# Editing a minibinder against a gamma-glutamylcyclotransferase family protein

The target is a gamma-glutamylcyclotransferase family protein from Solidesulfovibrio.

Target sequence: MVLLYNFFARKRAAESAEGQPGQAGPEATAAGDGSSHVFVYGTLRRGFSNHRFLAGARFVGPGRTVDAHGLYLEAGIPYLAAGEGRYPVIGEVYAVDAAILASLDELEEHPRVYTRRPALIVLGDGRRLTAWVYFANEPQGAPLASGDFADAGGVSSKSGPANSEDNAPD

Starting binder: SERRRRRELRERYRRILEAYRDELEVRRRLAAAGDDSPARRAERRQIEILIDIQEWKIGLLRRLLRRME

Predicted structure:
């Protein structure tokens, strides 16, 4: 329901994304070697089901969003809701080439389901950088109490005995 | 009504699943085609990543449809 509910919302999101600077200039997220910084907060993180799609990317470091947002969970899928003021969102920054970025856009159904926007990230070592972040166009599911997807175990509102990765392939 | 809305969503999900399965078949044919040149092998690896993504989306969609029944 969650990905596909957002599928039906994607025409509105596509029109909105095309009219926005949601594709801020590549210099804003550039890593200086032809790659871009991407901040991932959910199933793309190390140890989660979709991390394999970052194969070949350079790990830059753990980090969190400077701005406070909201994080929702439905059927094992996290939804980052921009600007809700709940908490910084916890994640990881990678430097990705154009091919990896295109595959992430495919995975996230950008711009139809998630819109990729630049956001300021503070790394665990205190450095700040701008990275691409996939914000959900229509967040779904229950709000998480914290901005750390790992605390939720990757499952819908409950992290009990259910294997969190069973709701997502690999 | 809510029952009609849920029924409409379920029907839409089934149509999206069909489209994803059709696209997967196309991607599989593209991955199988071509020579073994280094450039073609690199391109094939990218197509295989897109296949993996499509399979993941199909799996998620099937699970969601089962939960809506």
């Amino acid at each position: 329901m969650v990905l596909l509910y957002n599928f039906f919302a994607r025409k509105r999101a596509a029109e909105s994304a095309e009219g926005q600077p949601g594709q801020a200039g590549p210099e804003a997220t550039a890593a200086g070697d032809g790659s871009s910084h991407v901040f991932v907060y959910g199933t793309l993180r190390r140890g989660f089901s979709n991390h394999r799609f970052l194969a070949g990317a350079r790990f830059v470091g753990p980090g969190r969003t400077v701005d406070a947002h909201g994080l929702y969970l439905e059927a094992g899928i996290p939804y980052l809701a921009a600007g809700e003021g709940r908490y910084p969102v916890i994640g990881e920054v990678y430097a990705v080439d154009a091919a990896i970025l295109a595959s992430l856009d495919e995975l996230e159904e950008h711009p139809r389901v998630y819109t990729r926007r630049p956001a300021l990230i503070v790394l665990g070592d205190g450095r700040r950088l701008t990275a691409w972040v996939y914000f959900a166009n229509e967040p779904q599911g229950a709000p998480l109490a914290s901005g750390d997807f790992a605390d939720a175990g990757g499952v819908s509102s409950k992290s009990g005995p259910a294997n969190s990765e069973d709701n997502a392939p690999d | 009504s809510e029952r009609r809305r849920r029924r409409e969503l379920r029907e839409r999900y089934r149509r999206i699943l069909e489209a994803y399965r059709d696209e997967l078949e196309v991607r599989r044919r593209l991955a199988a085609a071509g020579d073994d040149s280094p450039a073609r092998r690199a391109e094939r690896r990218q197509i295989e990543i897109l296949i993996d993504i499509q399979e993941w989306k199909i799996g998620l969609l099937r699970r969601l449809l089962r939960r809506m029944e």

Every structure and binding effect described here is a computed prediction, and none has been measured.

1. The starting design is the first parent. Its Asp22, in helix 1, makes no steady target contact. Is D22E good or bad for predicted binding? Neither. The pose shifts, but the longer glutamate, with the same charge, also finds no partner. The parent stays.

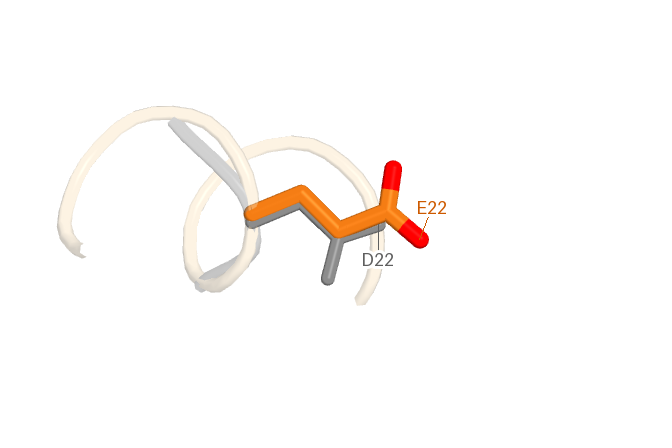
D22E, with the old binder overlaid on the new pose and no target residue near enough to draw; close-ups show old side chains in gray, new ones in orange and target residues in blue. In every panel, a dashed line is a polar contact in that particular model; a bond that most other predictions lack is treated as absent in the text.

2. Trp56, in binder helix 2, rests against the target's Asn50, Ile77 and Leu107. Is W56K a predicted gain, loss or wash? A large loss, and the edit is dropped. The mutant cannot be placed on the target with confidence. A thin, charged lysine probably cannot replace a broad ring on this largely nonpolar patch.

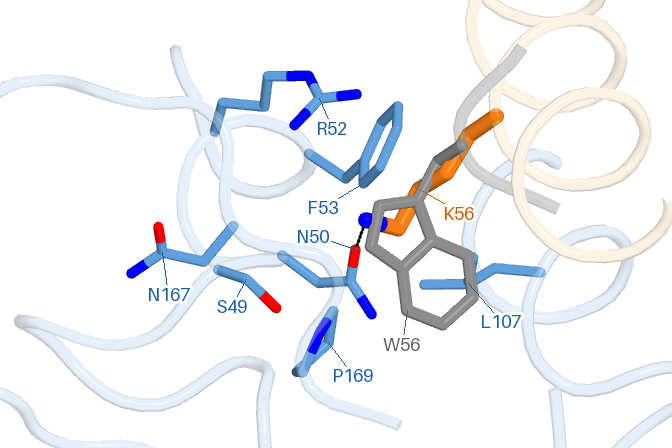
W56K with the target's Asn50, Arg52, Phe53 and Leu107.

3. Glu55, also in helix 2, has no lasting target contact. Does E55D weaken or strengthen modelled binding? It holds steady, so the parent remains. Asp55 is likewise unengaged, which may explain the tolerance. The pose moves and binder Leu64 meets the target's Ala75, to no clear benefit.

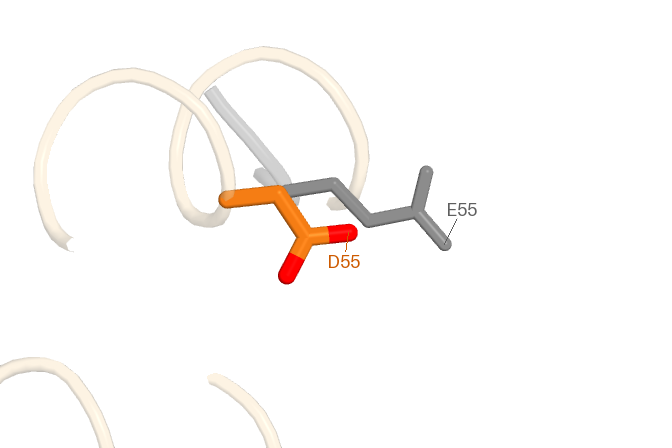
E55D, with no target residue close enough to draw.

4. Tyr20, in binder helix 1, hydrogen-bonds to the target's Glu109. Is Y20L a predicted upgrade? No, a downgrade, and it is discarded. Leu20 holds no steady contact in the shifted pose. Leucine has no hydroxyl to offer a carboxylate, so the lost bond is a plausible cause.

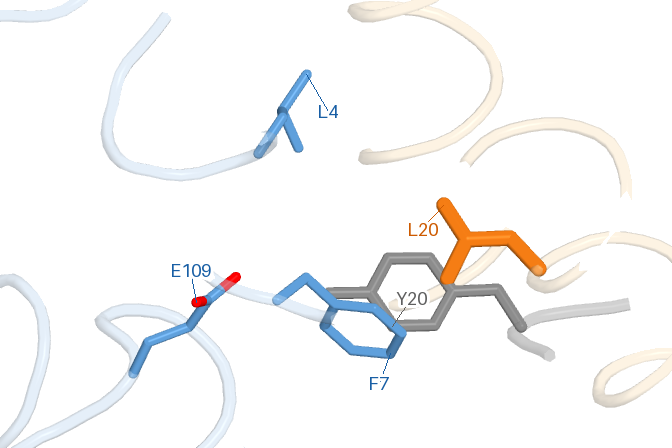
Y20L with the target's Leu4, Phe7 and Glu109.

5. Tyr13, in helix 1, has no steady target contact, while Gln46, in helix 2, grazes the target's Ala99 and Ser103. Are Y13K and Q46Y together good or bad for predicted binding? Very good, and this mutant becomes the parent. Tyr46 lies against Ala99 and hydrogen-bonds to its backbone, while Lys13 has no steady partner. In the new pose, binder Tyr20 also packs against the target's Glu109 and bonds to Arg112. The larger ring may suit the target helix, but this mutant cannot divide the credit between the edits.

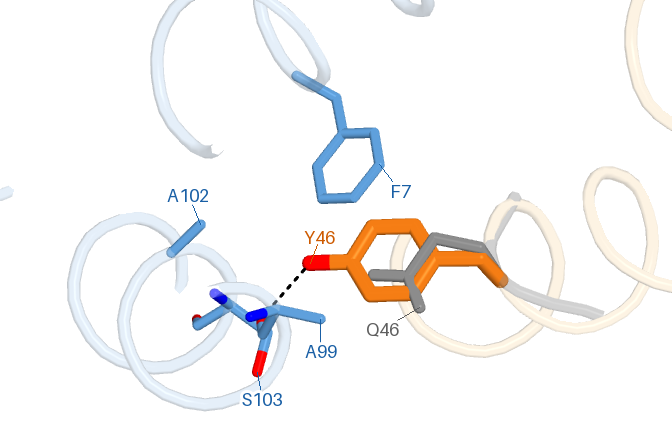
Q46Y, with the old binder overlaid on the new pose, beside the target's Phe7, Ala99, Ala102 and Ser103.

6. Neither Asp22 nor Val26, both in helix 1, engages the target steadily. Do D22E and V26I make a predicted gain, loss or wash? A wash, and neither is kept. The new side chains stay unengaged too. As the pose adjusts, binder Leu30 settles on the target's Leu4 and binder Lys57 stops packing against Glu109, changes that may offset each other.

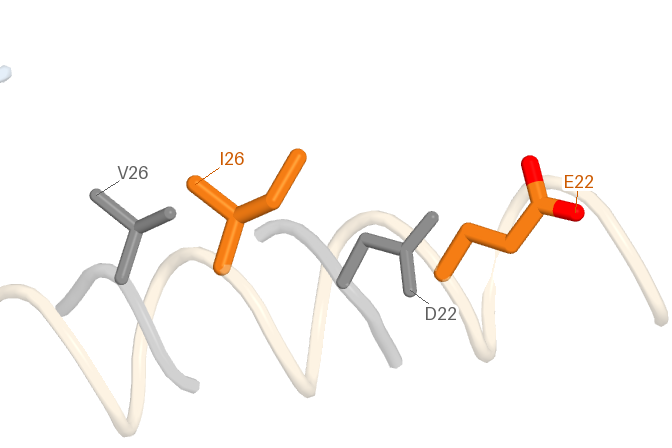
V26I and D22E, with no target residue within drawing range.

7. The parent's Lys13 has no steady target partner. Does the reversal K13Y weaken or strengthen predicted binding? It weakens it greatly, so lysine stays. Tyr13 makes no steady contact either, but the pose changes: binder Tyr20 loses its packing on Glu109 and its bond to Arg112, and binder Tyr46 loses its bond to Ala99. Lys13 therefore matters in this parent, though no direct contact explains why. Its charge might favor a pose near the target's acidic residues.

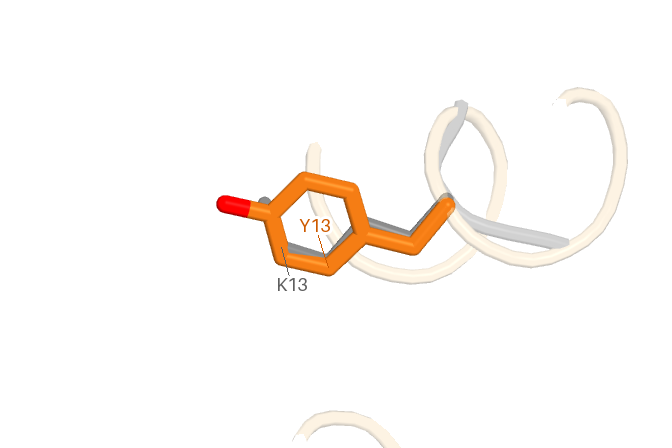
K13Y, with the old binder overlaid on the new pose and no target residue near enough to show.

8. Leu9, in helix 1, has no steady target contact. Lys57, in helix 2, hydrogen-bonds to the backbone of the target's Glu106, forms salt bridges with Glu106 and Glu109, and packs against Leu107 and Glu109. Is L9I with K57R a predicted upgrade? No, a steep downgrade, and both are dropped. Ile9 is unengaged, and Arg57 keeps only the Glu106 salt bridge and the Glu109 packing. Binder Tyr46 reaches the target's Phe8, but the Tyr20 and Tyr46 contacts gained in mutant 5 partly disappear. Arginine's bulkier tip may fit poorly, although L9I could share the blame.

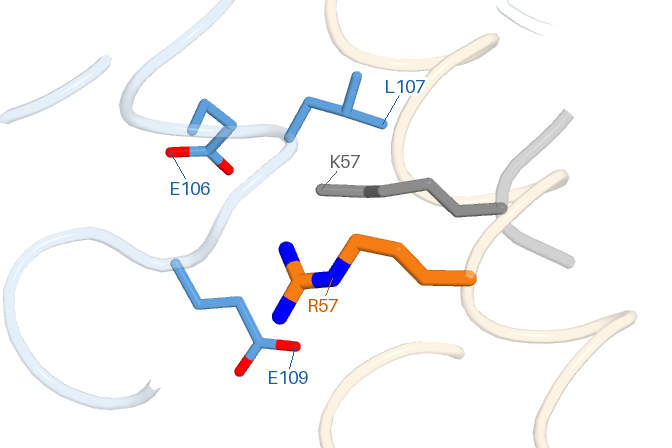
K57R with the target's Glu106, Leu107 and Glu109.

9. Leu30, in binder helix 1, only brushes the target's Met1 and Leu4. Is L30E good or bad for modelled binding? Bad, so leucine stays. Glu30 finds no partner, and binder Tyr20 lets go of Glu109 and Arg112. The shifted binder's Arg10, Lys13 and Gln54 pair with the target's Glu74, Glu109 and Glu106, respectively, without making up the loss. A charge is probably unwelcome beside the target's greasy N-terminus.

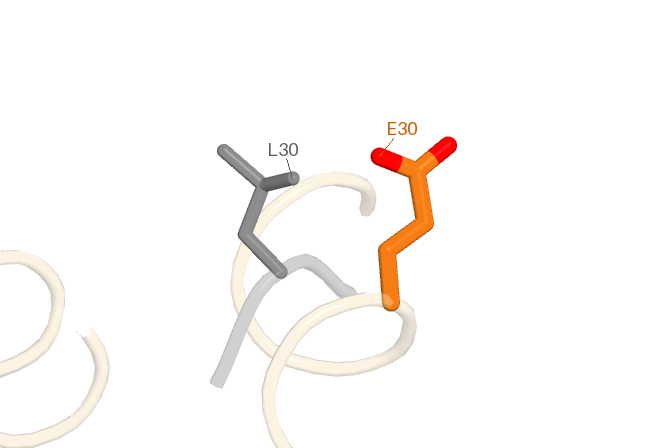
L30E, with the old binder overlaid on the new pose and no target residue close enough to appear.

10. Arg5, early in helix 1, has no steady hold on the target. Is R5H a predicted gain, loss or wash? A wash, which leaves the parent in place. His5 is also unengaged. The pose shifts to bring binder Val26, Leu30 and Leu50 onto the target's Leu3, Leu4 and Phe7, respectively, yet this extra packing yields no clear advantage.

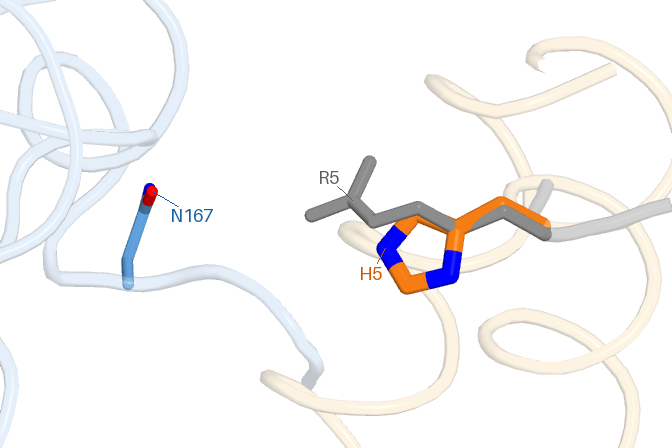
R5H with the target's Asn167.

11. In helix 1, Ile16 lightly touches the target's Arg112, and Glu23 has no steady contact. Do I16Q and E23V weaken or strengthen predicted binding? They weaken it, and neither is kept. Gln16 only skims Glu109 and Arg112, and Val23 remains unengaged. These contacts do not explain the loss, and neither edit can be singled out.

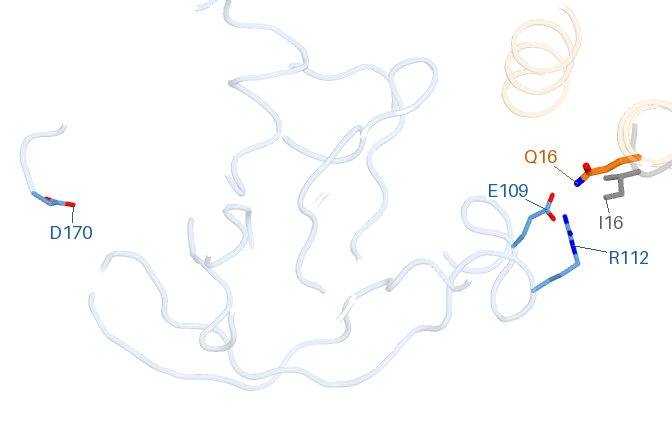
I16Q with the target's Glu109, Arg112 and Asp170.

12. In binder helix 2, Tyr46 packs against and bonds to the target's Ala99, while Ile53 nestles among Phe53, Ser103, Glu106 and Leu107. Is Y46Q with I53V a predicted upgrade? More of a sidegrade, so the parent stands. Gln46 meets the target's Phe7 and hydrogen-bonds to Ser103, which the shorter Val53 no longer reaches. Binder Arg27 and Leu30 move onto Leu4, and binder Leu50 onto Phe7, perhaps compensating for what is lost.

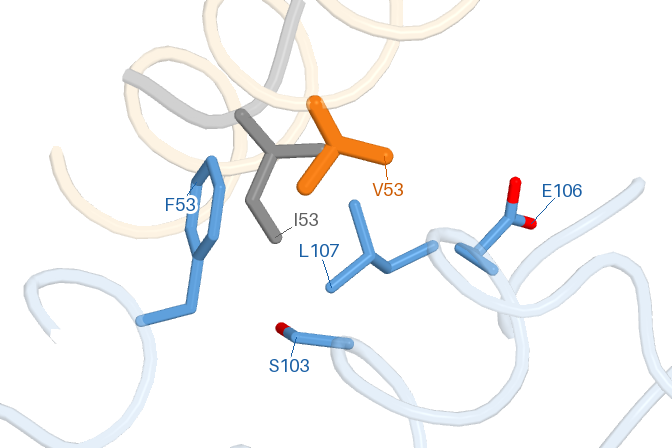
I53V with the target's Phe53, Ser103, Glu106 and Leu107.

13. The parent's Tyr46 holds the target's Ala99, and its Arg67, near the end of helix 2, forms a salt bridge with Glu74. Are Y46Q and R67E good or bad for predicted binding? Neither, and the parent is retained. Glu67 has no partner, and binder Lys57 loses its salt bridge to Glu106. However, binder Gln46 and Leu50 rest on Phe7, and binder Arg63 bonds to the backbone of Ala75. Tyr46 and the Arg67 bridge both seem dispensable when the pose can adjust this way.

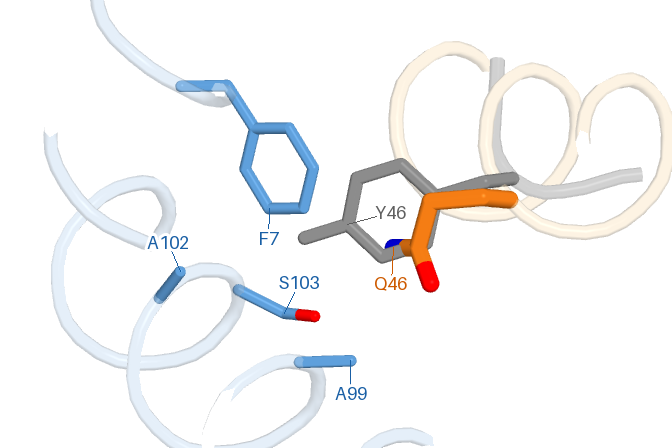
Y46Q with the target's Phe7, Ala99, Ala102 and Ser103.

14. Binder Ile53 sits among the target's Phe53, Ser103, Glu106 and Leu107, and binder Arg67 pairs with Glu74. Do I53V and R67Q give a predicted gain, loss or wash? A heavy loss, so both are dropped. Val53 leaves Ser103, which binder Leu50 now touches, Gln67 has no partner, and binder Tyr20 loses its bond to Arg112. Mutants 12 and 13 tolerate edits at these positions, but both carry Gln46. The cost may therefore depend on the combination or on residue 46.

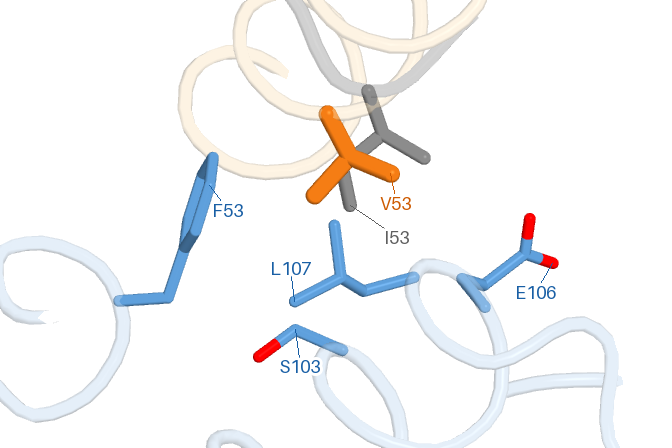
I53V in this mutant, with the target's Phe53, Ser103, Glu106 and Leu107.

15. Binder Lys57 pairs with the target's Glu106 and Glu109, bonds to the Glu106 backbone and leans on Leu107. Does K57A weaken or strengthen modelled binding? It weakens it sharply, and lysine is kept. No reliable pose emerges. Alanine lacks both the charge and the reach, and mutant 8 hints that charge alone may not suffice.

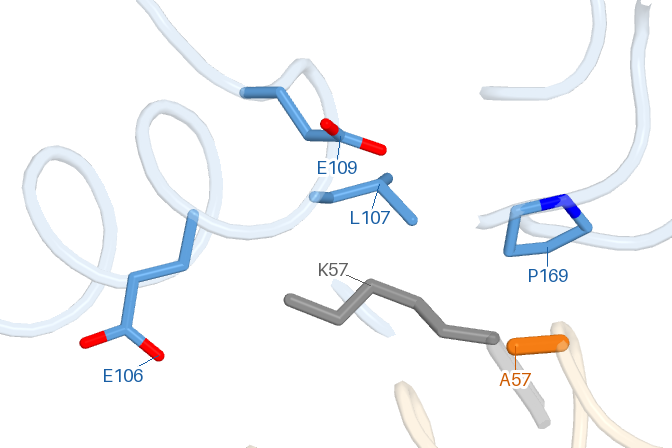
K57A with the target's Glu106, Leu107 and Glu109.

16. Glu23, in binder helix 1, makes no steady target contact. Is E23F a predicted upgrade? Yes, and it is carried forward. Phe23 packs against the target's Phe7. The pose shifts so that binder Arg5 forms a salt bridge with Glu74 and bonds to Gln140, while binder Tyr20 gives up Glu109 and Arg112. A large aromatic ring probably reaches a nonpolar surface that the valine of mutant 11 does not engage.

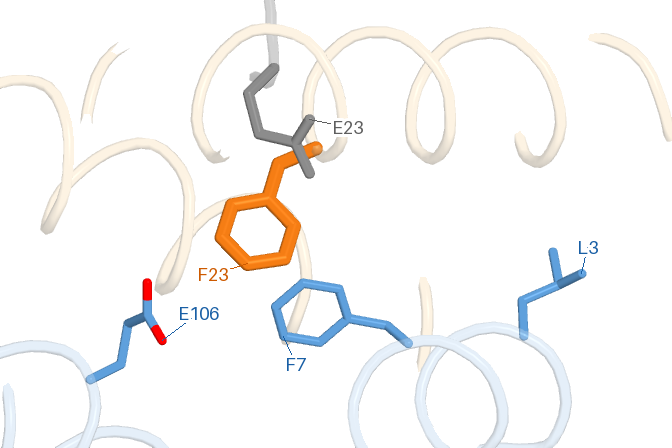
E23F with the target's Leu3, Phe7 and Glu106.

The best design overall is mutant 16, which carries Y13K, E23F and Q46Y. It is predicted to bind far better than the start, with a confidently modelled interface.

Final binder: SERRRRRELRERKRRILEAYRDFLEVRRRLAAAGDDSPARRAERRYIEILIDIQEWKIGLLRRLLRRME

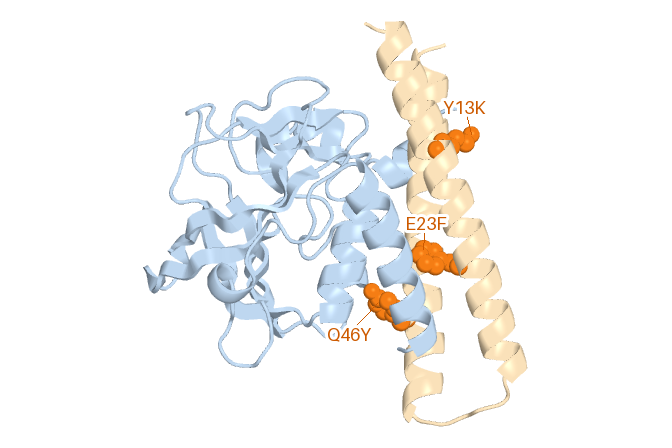
The whole final complex, with the target in pale blue, the binder in pale orange and side chains that differ from the start as orange spheres.

The predictions favor a binder anchored by helix 2. Position 56 suits a broad aromatic side chain against the target's Asn50, Ile77 and Leu107, and position 57 suits lysine beside Glu106 and Glu109. Around them, binder Ile53 and Leu60 supply nonpolar packing, and binder Asp52 pairs with the target's Arg52.

The target's N-terminal helix offers further nonpolar surface. The models favor phenylalanine at binder position 23 against Phe7, and leucine over glutamate at 30. Binder Tyr46 ends up spanning the target's Leu4, Phe8, Ala99 and Ser103, although glutamine serves in some combinations. Lysine is strongly preferred to tyrosine at 13, despite having no steady contact. Tyrosine beats leucine at 20 in the starting design, but its bonds are absent from the final pose.

The predictions argue against lysine at 56, alanine at 57, and the pairs L9I with K57R, I16Q with E23V, and I53V with R67Q. Conservative edits at positions 22, 26 and 55 bring no predicted benefit.